The target was an N-acetyltransferase domain-containing protein from Prevotellaceae.

Target sequence: MNDAILLRAIEPEDLGFLYEIENDPSIWSVGTPTAPYSHYALKQYLENQPQDLFQTKQLRMIIEQNGKSVGILDLFNYNANDGRAEVGISILKSERGKGIATQALKKLEQHARRLLNLHQLYALVSTSANPGSSRVFEKSGYKNIATLPQWHFTYGTFEDISVFQLFLD

Starting minibinder: MNEREYSRALNDFIIAVFNADDEEQAREAYDLYREQLGALVDDEEAREELLERFREFIEEYEESLAAE

This is the structural model for those sequences.
Amino acid sequence: MNDAILLRAIEPEDLGFLYEIENDPSIWSVGTPTAPYSHYALKQYLENQPQDLFQTKQLRMIIEQNGKSVGILDLFNYNANDGRAEVGISILKSERGKGIATQALKKLEQHARRLLNLHQLYALVSTSANPGSSRVFEKSGYKNIATLPQWHFTYGTFEDISVFQLFLD
Amino acid sequence: MNEREYSRALNDFIIAVFNADDEEQAREAYDLYREQLGALVDDEEAREELLERFREFIEEYEESLAAE
């Protein structure tokens, strides 16, 4: 039995899926790109502008399993000089608990140093709202190195954010 | 040069490498996209820089195999 995932580029046809993920209040990372989600804005963004990681400092990928979109994996705040990038990951609620996030993070870990010249990856996670997110990063070898008090404002409250970090060999 | 086409090919290359399960698959992705990206770059200096990065990756990969 092979439940392997596949990463692919975002396409304009993914807009409905992106809205489905955006409506999920259990966001695993607060650094998720905030580009406009209107059909017009996303279509213009994807069709008319260069959209590579080195120019925009971000790369948004669809996670597929068995031909089905199940999540989003993001790199952003790519900083070539300092050798770091922030990781964002979101898995459809119905697809959680299947090891999908762990597989996606492993793909980044395996190649980010050589391919992107990165020294480290990091993630910002609301652990009070999403304790499952902390477990995924910890299982993937990230270390919780700091708490940022009241770093994120959502639904009328300020939440603490945990900083997870993985050095790449 | 069509910058959108180049940026798309570059992202596809990055994603293809992330999908690789081992160094052989990663090398296959590098080989496949080296020619595609080179063909999209009109500026001779920029093309030479791109090809040099691919050569460095292939050399590192071959050195890794020899160490085994």
């Amino acid at each position: 039995m092979n439940d392997a995932i596949l990463l692919r580029a975002i396409e304009p046809e993914d807009l409905g899926f992106l809205y489905e993920i955006e409506n999920d209040p259990s966001i695993w990372s607060v650094g998720t790109p905030t580009a406009p989600y209107s059909h017009y804005a996303l279509k213009q963004y994807l069709e008319n502008q260069p959209q590579d990681l080195f120019q925009t400092k971000q790369l948004r990928m669809i996670i597929e399993q068995n031909g089905k979109s199940v999540g989003i994996l993001d790199l952003f705040n790519y900083n070539a000089n300092d050798g770091r990038a922030e990781v964002g990951i979101s898995i459809l609620k119905s697809e959680r608990g299947k090891g999908i996030a762990t597989q996606a993070l492993k793909k980044l870990e395996q190649h980010a140093r050589r391919l992107l010249n990165l020294h480290q990856l990091y993630a910002l996670v609301s652990t009070s709202a999403n304790p499952g997110s902390s477990r995924v990063f910890e299982k993937s070898g990230y270390k919780n190195i700091a708490t940022l008090p009241q770093w994120h404002f959502t639904y009328g409250t300020f939440e603490d954010i945990s900083v997870f970090q993985l050095f790449l060999d | 040069m069509n910058e959108r086409e180049y940026s798309r090919a570059l992202n596809d290359f990055i994603i293809a490498v992330f999908n690789a399960d081992d160094e052989e698959q990663a090398r296959e992705a590098y080989d496949l996209y080296r020619e595609q990206l080179g063909a999209l770059v009109d500026d001779e200096e920029a093309r030479e820089e791109l090809l040099e990065r691919f050569r460095e990756f292939i050399e590192e990969y071959e050195e890794s195999l020899a160490a085994e």

All structures and all effects of sequence changes described here were computed, not measured.

## Design 1: E60Q+L65V

After E60Q+L65V, the binder was predicted to bind about as before. Both positions lay in its third helix. Glu60 had formed a salt bridge with target Arg114, while neutral Gln60 made no steady contact, and position 65 made none as either leucine or valine. Binder Ser64 picked up a hydrogen bond to Arg114, perhaps offsetting the loss. The starting design remained the incumbent.

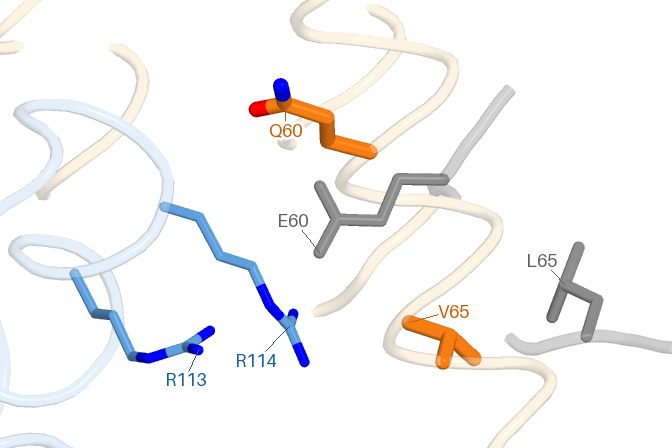
E60Q+L65V near target Arg113 and Arg114, with old side chains in gray, new ones in orange and target residues in blue. These views use one predicted model apiece and draw its polar contacts as dashes; the text follows the consensus of the predictions, so the two can differ.

## Design 2: S7H

The predicted affinity with S7H roughly equaled the incumbent's. Ser7, in the binder's first helix, hydrogen-bonded to target Asp52 and Gln55. Histidine, which can both donate and accept hydrogen bonds, kept those partners and also lay against target Pro50 and Gln51. The extra contact brought no clear benefit, so serine stayed.

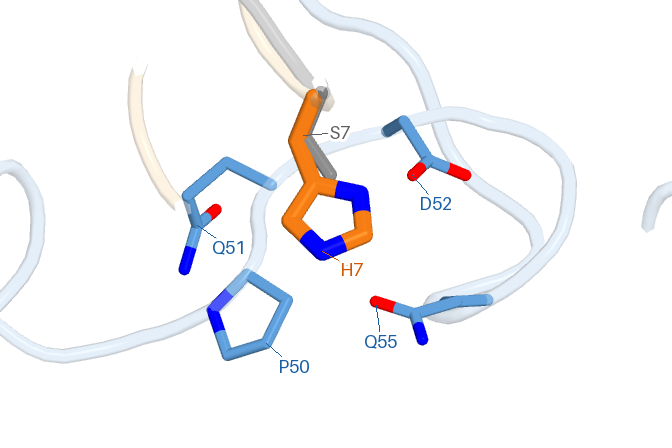
S7H beside target Pro50, Gln51, Asp52 and Gln55.

## Design 3: S64A+L65V

In the modeled complex, the S64A+L65V variant was predicted to bind more favorably than the incumbent, and so replaced it. Binder Ser64 had only grazed target Arg114, and neither Ala64 nor Val65 made steady contact, so the contacts did not explain the gain. Alanine suits a helix better than serine and may have steadied the third helix, but neither substitution was tested alone.

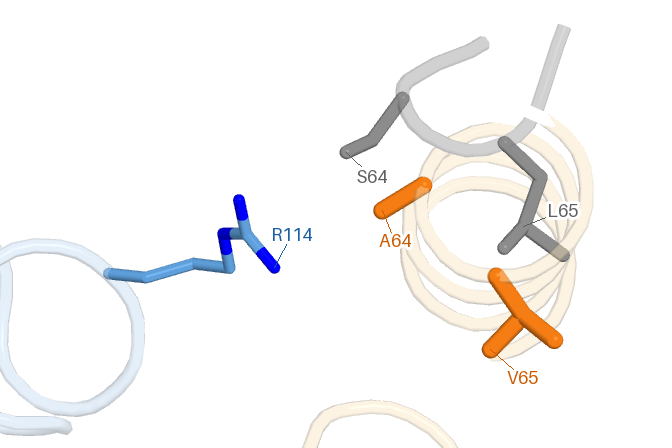
S64A+L65V near target Arg114.

## Design 4: R8Y+V17Q

When introduced into the binder's first helix, R8Y+V17Q was predicted to impair binding severely. Arg8 had formed a salt bridge with target Glu11, whereas Tyr8 only brushed target Gln51. Val17 had packed against target His111 and Leu115. Gln17 kept the Leu115 contact and the backbone hydrogen bond to His111, but no longer packed against that histidine. Either the missing charge or a polar amide in a greasy spot could have been responsible.

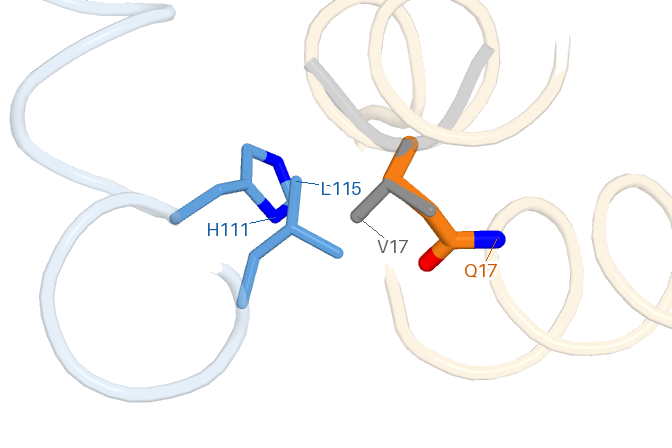
V17Q beside target His111 and Leu115.

## Design 5: E60Q

E60Q alone was predicted to be unfavorable for binding. In this incumbent, binder Glu60 made only glancing contact with target Arg114, and Gln60 had no steady partner. A negative charge near that arginine may have helped even without a salt bridge. Design 1 had tolerated the substitution, possibly because it still had Ser64 to engage Arg114.

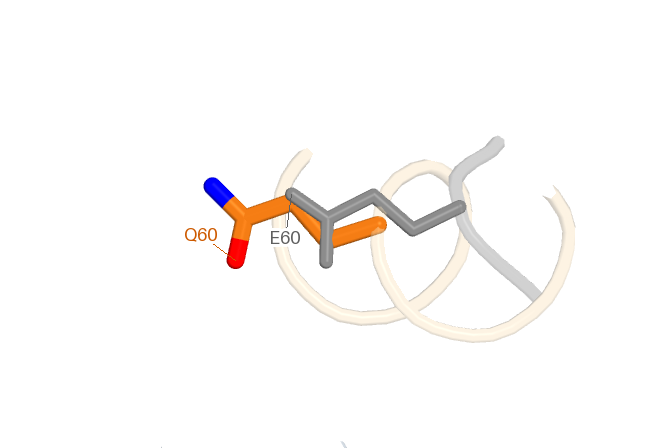
E60Q, with the old binder laid onto the new pose and no target residue close enough to draw.

## Design 6: F54L

After F54L, the binder was expected to bind far more loosely. Its own Phe54, in the third helix, had no steady target contact, and neither did leucine. The small shifts elsewhere hardly explained so large a drop. The ring may have filled space between the binder's helices, supporting the binding face from behind.

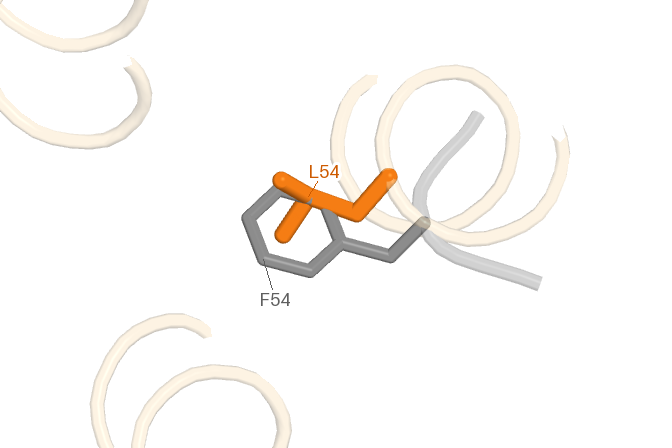
F54L, with the old binder laid onto the new pose and no target residue near enough to show.

## Design 7: R4I+F18A

The computed affinity with R4I+F18A trailed the incumbent's by a wide margin. Binder Phe18 had nestled among target Leu75, Leu108, His111, Ala112, Leu115 and Leu116, while alanine merely grazed target Leu7, Lys107 and His111. At the other end of the first helix, Ile4 kept Arg4's contact with target Pro50 and added Asn48 and Gln49. Emptying the hydrophobic pocket seemed the likelier cause, though the pair was not separated.

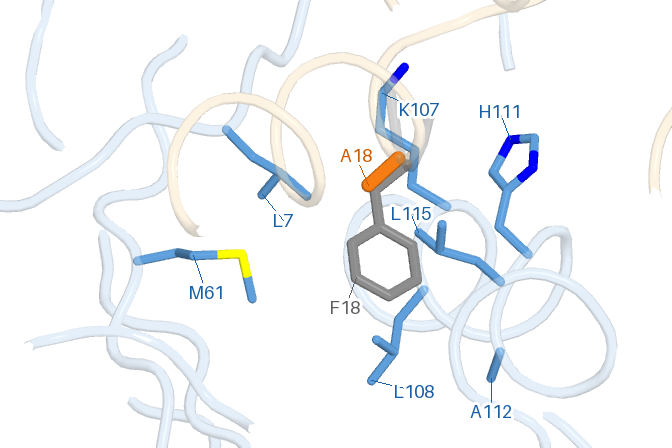
F18A amid target Leu7, Met61, Lys107, Leu108, His111, Ala112 and Leu115.

## Design 8: R8L+Y30F

Modeled with the target, the R8L+Y30F variant bound less favorably than the incumbent. Binder Leu8 could not replace the arginine's salt bridge to target Glu11 and made no steady contact. In the second helix, Phe30 packed against target Leu115, which Tyr30 had only skimmed, and the binder's C-terminal end gained contacts with target Arg114. Together with design 4, this suggested that Arg8's charge was useful, although both designs carried a second substitution.

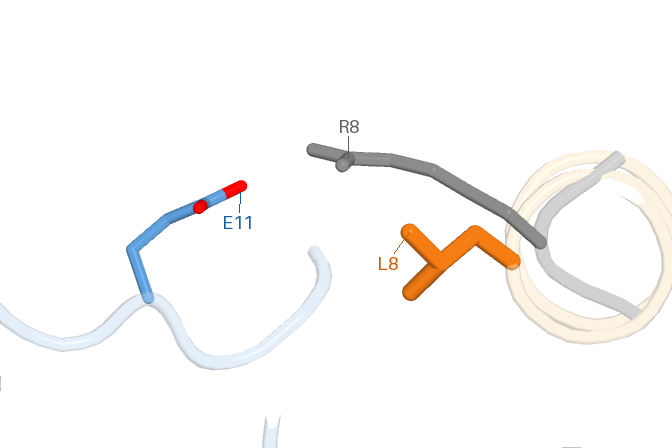
R8L near target Glu11.

## Design 9: F18Y+N19V

In this binder, F18Y+N19V was expected to impair binding drastically. The variant could not be placed reliably on the target, so its contacts were unknown. Tyr18 would have brought a hydroxyl into the leucine-lined pocket, where it might find no partner. Val19 replaced an asparagine that had rested against target Leu6 and Leu7 and hydrogen-bonded to the Leu7 backbone, something valine's side chain cannot do. Either could have been costly.

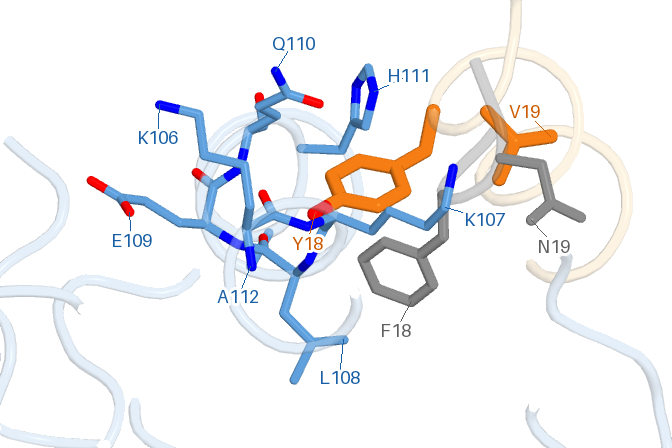
F18Y+N19V laid onto the earlier design's pose, beside target Lys106 through Ala112.

## Design 10: S7Y

S7Y was unfavorable for predicted binding. Binder Tyr7 lay against target Asp52 and Gln55 but lost serine's hydrogen bonds to both. Nearby, binder Leu10 and Asn11 stopped packing against Asp52, and Asn11 lost its hydrogen bond to the backbone of target Leu53. Since histidine had been tolerated in design 2, a ring seemed acceptable here provided the polar contacts survived.

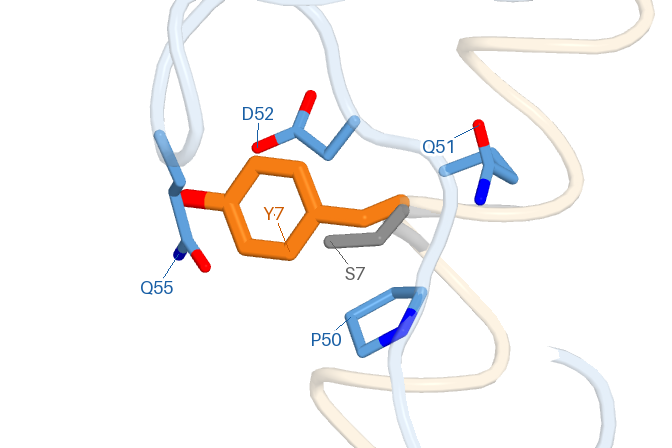
S7Y beside target Pro50, Gln51, Asp52 and Gln55.

## Design 11: S7G+D12G

After S7G+D12G, the binder was predicted to bind more loosely. Its Gly7 had no side chain to hydrogen-bond with target Asp52 and Gln55, and Gly12 gave up Asp12's faint contact with target Ala9. Binder Phe18 also slipped away from target Ala112 and Leu115. Besides removing polar contacts, two glycines may have made the first helix too flexible.

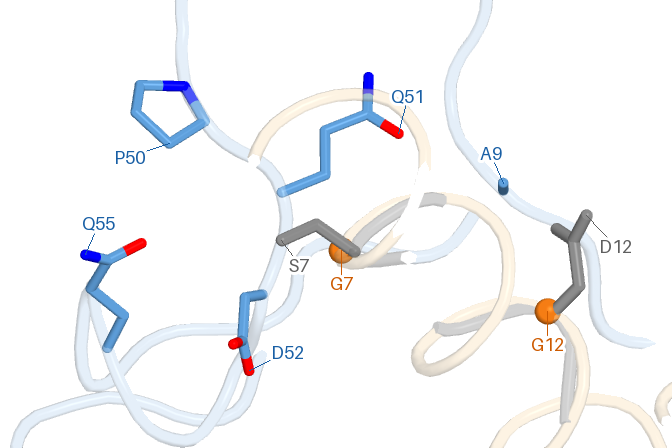
S7G+D12G near target Ala9, Pro50, Gln51, Asp52 and Gln55.

## Design 12: F18M+Y30S

The affinity predicted for F18M+Y30S fell short of the incumbent's. Binder Met18 kept contact with target Leu108 and His111 and reached Leu7 and Met61, but lost Leu75, Ala112, Leu115 and Leu116. Ser30 gave up the tyrosine's light touch on target Leu115. Methionine, hydrophobic but slender, apparently filled the pocket only in part, though losing the ring at position 30 may also have mattered.

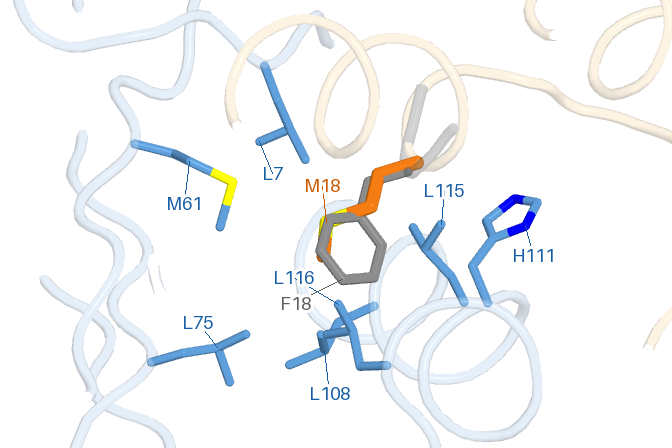
F18M among target Leu7, Met61, Leu75, Leu108, His111, Leu115 and Leu116.

## Design 13: L10A+F18I

In the computed complex, the L10A+F18I variant bound far less favorably than the incumbent. Binder Leu10 had packed against target Asp52 and Phe54, and alanine reached neither. Ile18 touched only target Lys107 and Leu108, suggesting that a short, branched side chain could not reach as far into the pocket as phenylalanine. Two hydrophobic contact points were weakened at once, so the blame could not be divided.

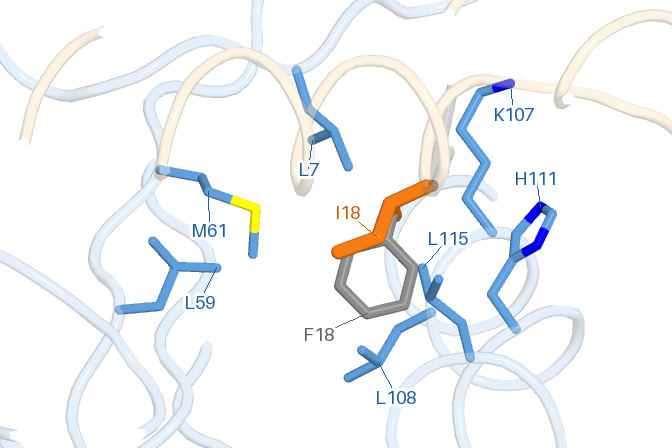
F18I among target Leu7, Leu59, Met61, Lys107, Leu108, His111 and Leu115.

## Design 14: F13A

When introduced alone, F13A sharply impaired predicted binding. Phe13, in the binder's first helix, had packed against target Leu115, while alanine made no steady contact. Binder Ser7 also lost its hydrogen bond to target Gln55. The size of the drop suggested that the ring both covered Leu115 and helped hold the binder's shape.

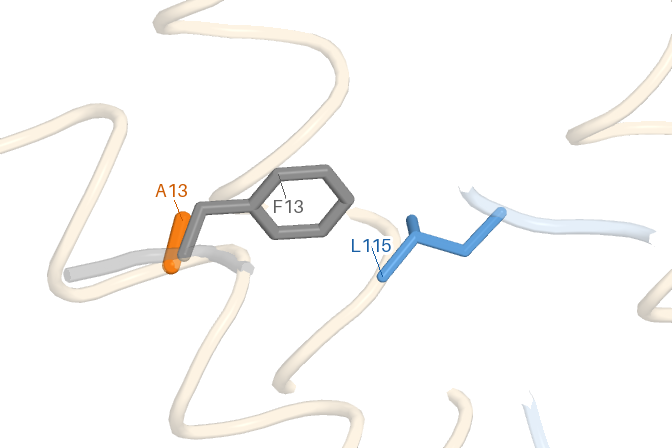
F13A near target Leu115.

## Design 15: E23K

E23K was predicted to be roughly neutral for binding. Glu23, in the binder's second helix, had formed a salt bridge with target Arg114, and lysine made no steady contact. Even reversing the charge had little effect, so the bridge apparently contributed little. The incumbent was unchanged.

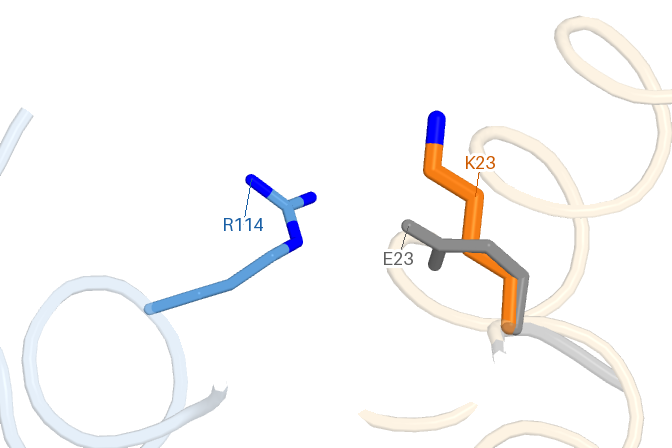
E23K near target Arg114.

## Design 16: E23L

After E23L, the binder was predicted to bind tighter, and this design became the incumbent. Leu23 also gave up the bridge to target Arg114 and made no steady contact itself. Elsewhere, the backbones of binder Asn19 and Asp21 gained hydrogen bonds to target Lys107 and Gln110, respectively, and binder Phe57 packed against target His111. Because lysine had brought no gain, removing the acid was not a sufficient explanation. Leucine may have helped the adjoining loop settle against the target.

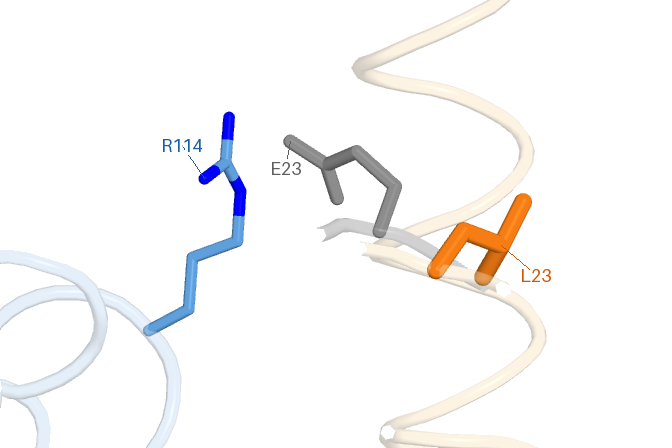
E23L near target Arg114.

## Design 17: L37A

The expected affinity with L37A trailed the incumbent's. Position 37, in the binder's second helix, had no steady target contact as either residue. Despite a few new contacts elsewhere, binder Phe13 lost target Leu115, Val17 stopped packing against target His111, and Asp21 lost a salt bridge to target Lys107. Trimming the leucine probably disturbed the packing behind the binding face.

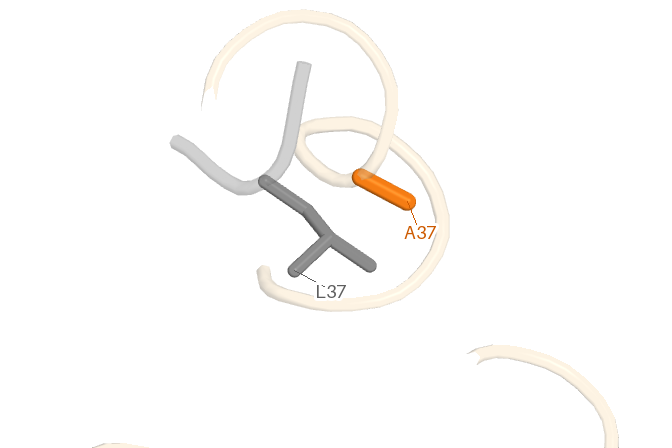
L37A, with no target residue close enough to draw.

## What the predictions favored

The best was design 16, carrying E23L+S64A+L65V, which was predicted to bind far better than the starting binder.

Final sequence: MNEREYSRALNDFIIAVFNADDLEQAREAYDLYREQLGALVDDEEAREELLERFREFIEEYEEAVAAE

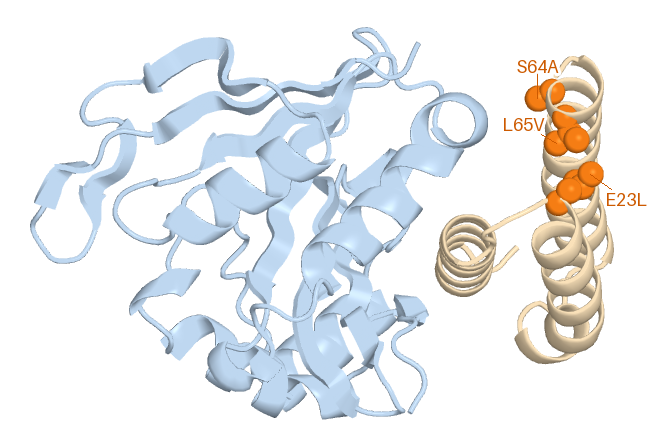
The final complex, with the target in pale blue, the binder in pale orange and the substituted side chains as orange spheres.

The binder's first helix carried most of the interface. The predictions favored large hydrophobic side chains there: Phe18 in the pocket formed by target Leu75, Leu108, His111, Leu115 and Leu116, and Phe13 against Leu115. Binder Leu10, Ile14, Ile15 and Val17 extended that surface. Every design that replaced Phe18 fared worse, although each had a second substitution, and the two isoleucines were never varied.

Around that core, the predictions favored polar partners: serine or histidine at binder position 7 for target Asp52 and Gln55, and probably Arg8 for target Glu11. Binder Asn11 and Asn19 hydrogen-bonded to the target's backbone, while the loop at binder Ala20 and Asp21 engaged target Lys107, Gln110 and His111. Near target Arg114, the binder did better with leucine at position 23 and, once Ala64 was present, with glutamate at 60.

The predictions argued against shrinking the aromatic anchors, placing tyrosine at position 7, adding glycines to the first helix, or trimming binder Leu37 and Phe54, which mattered despite making no steady contact with the target.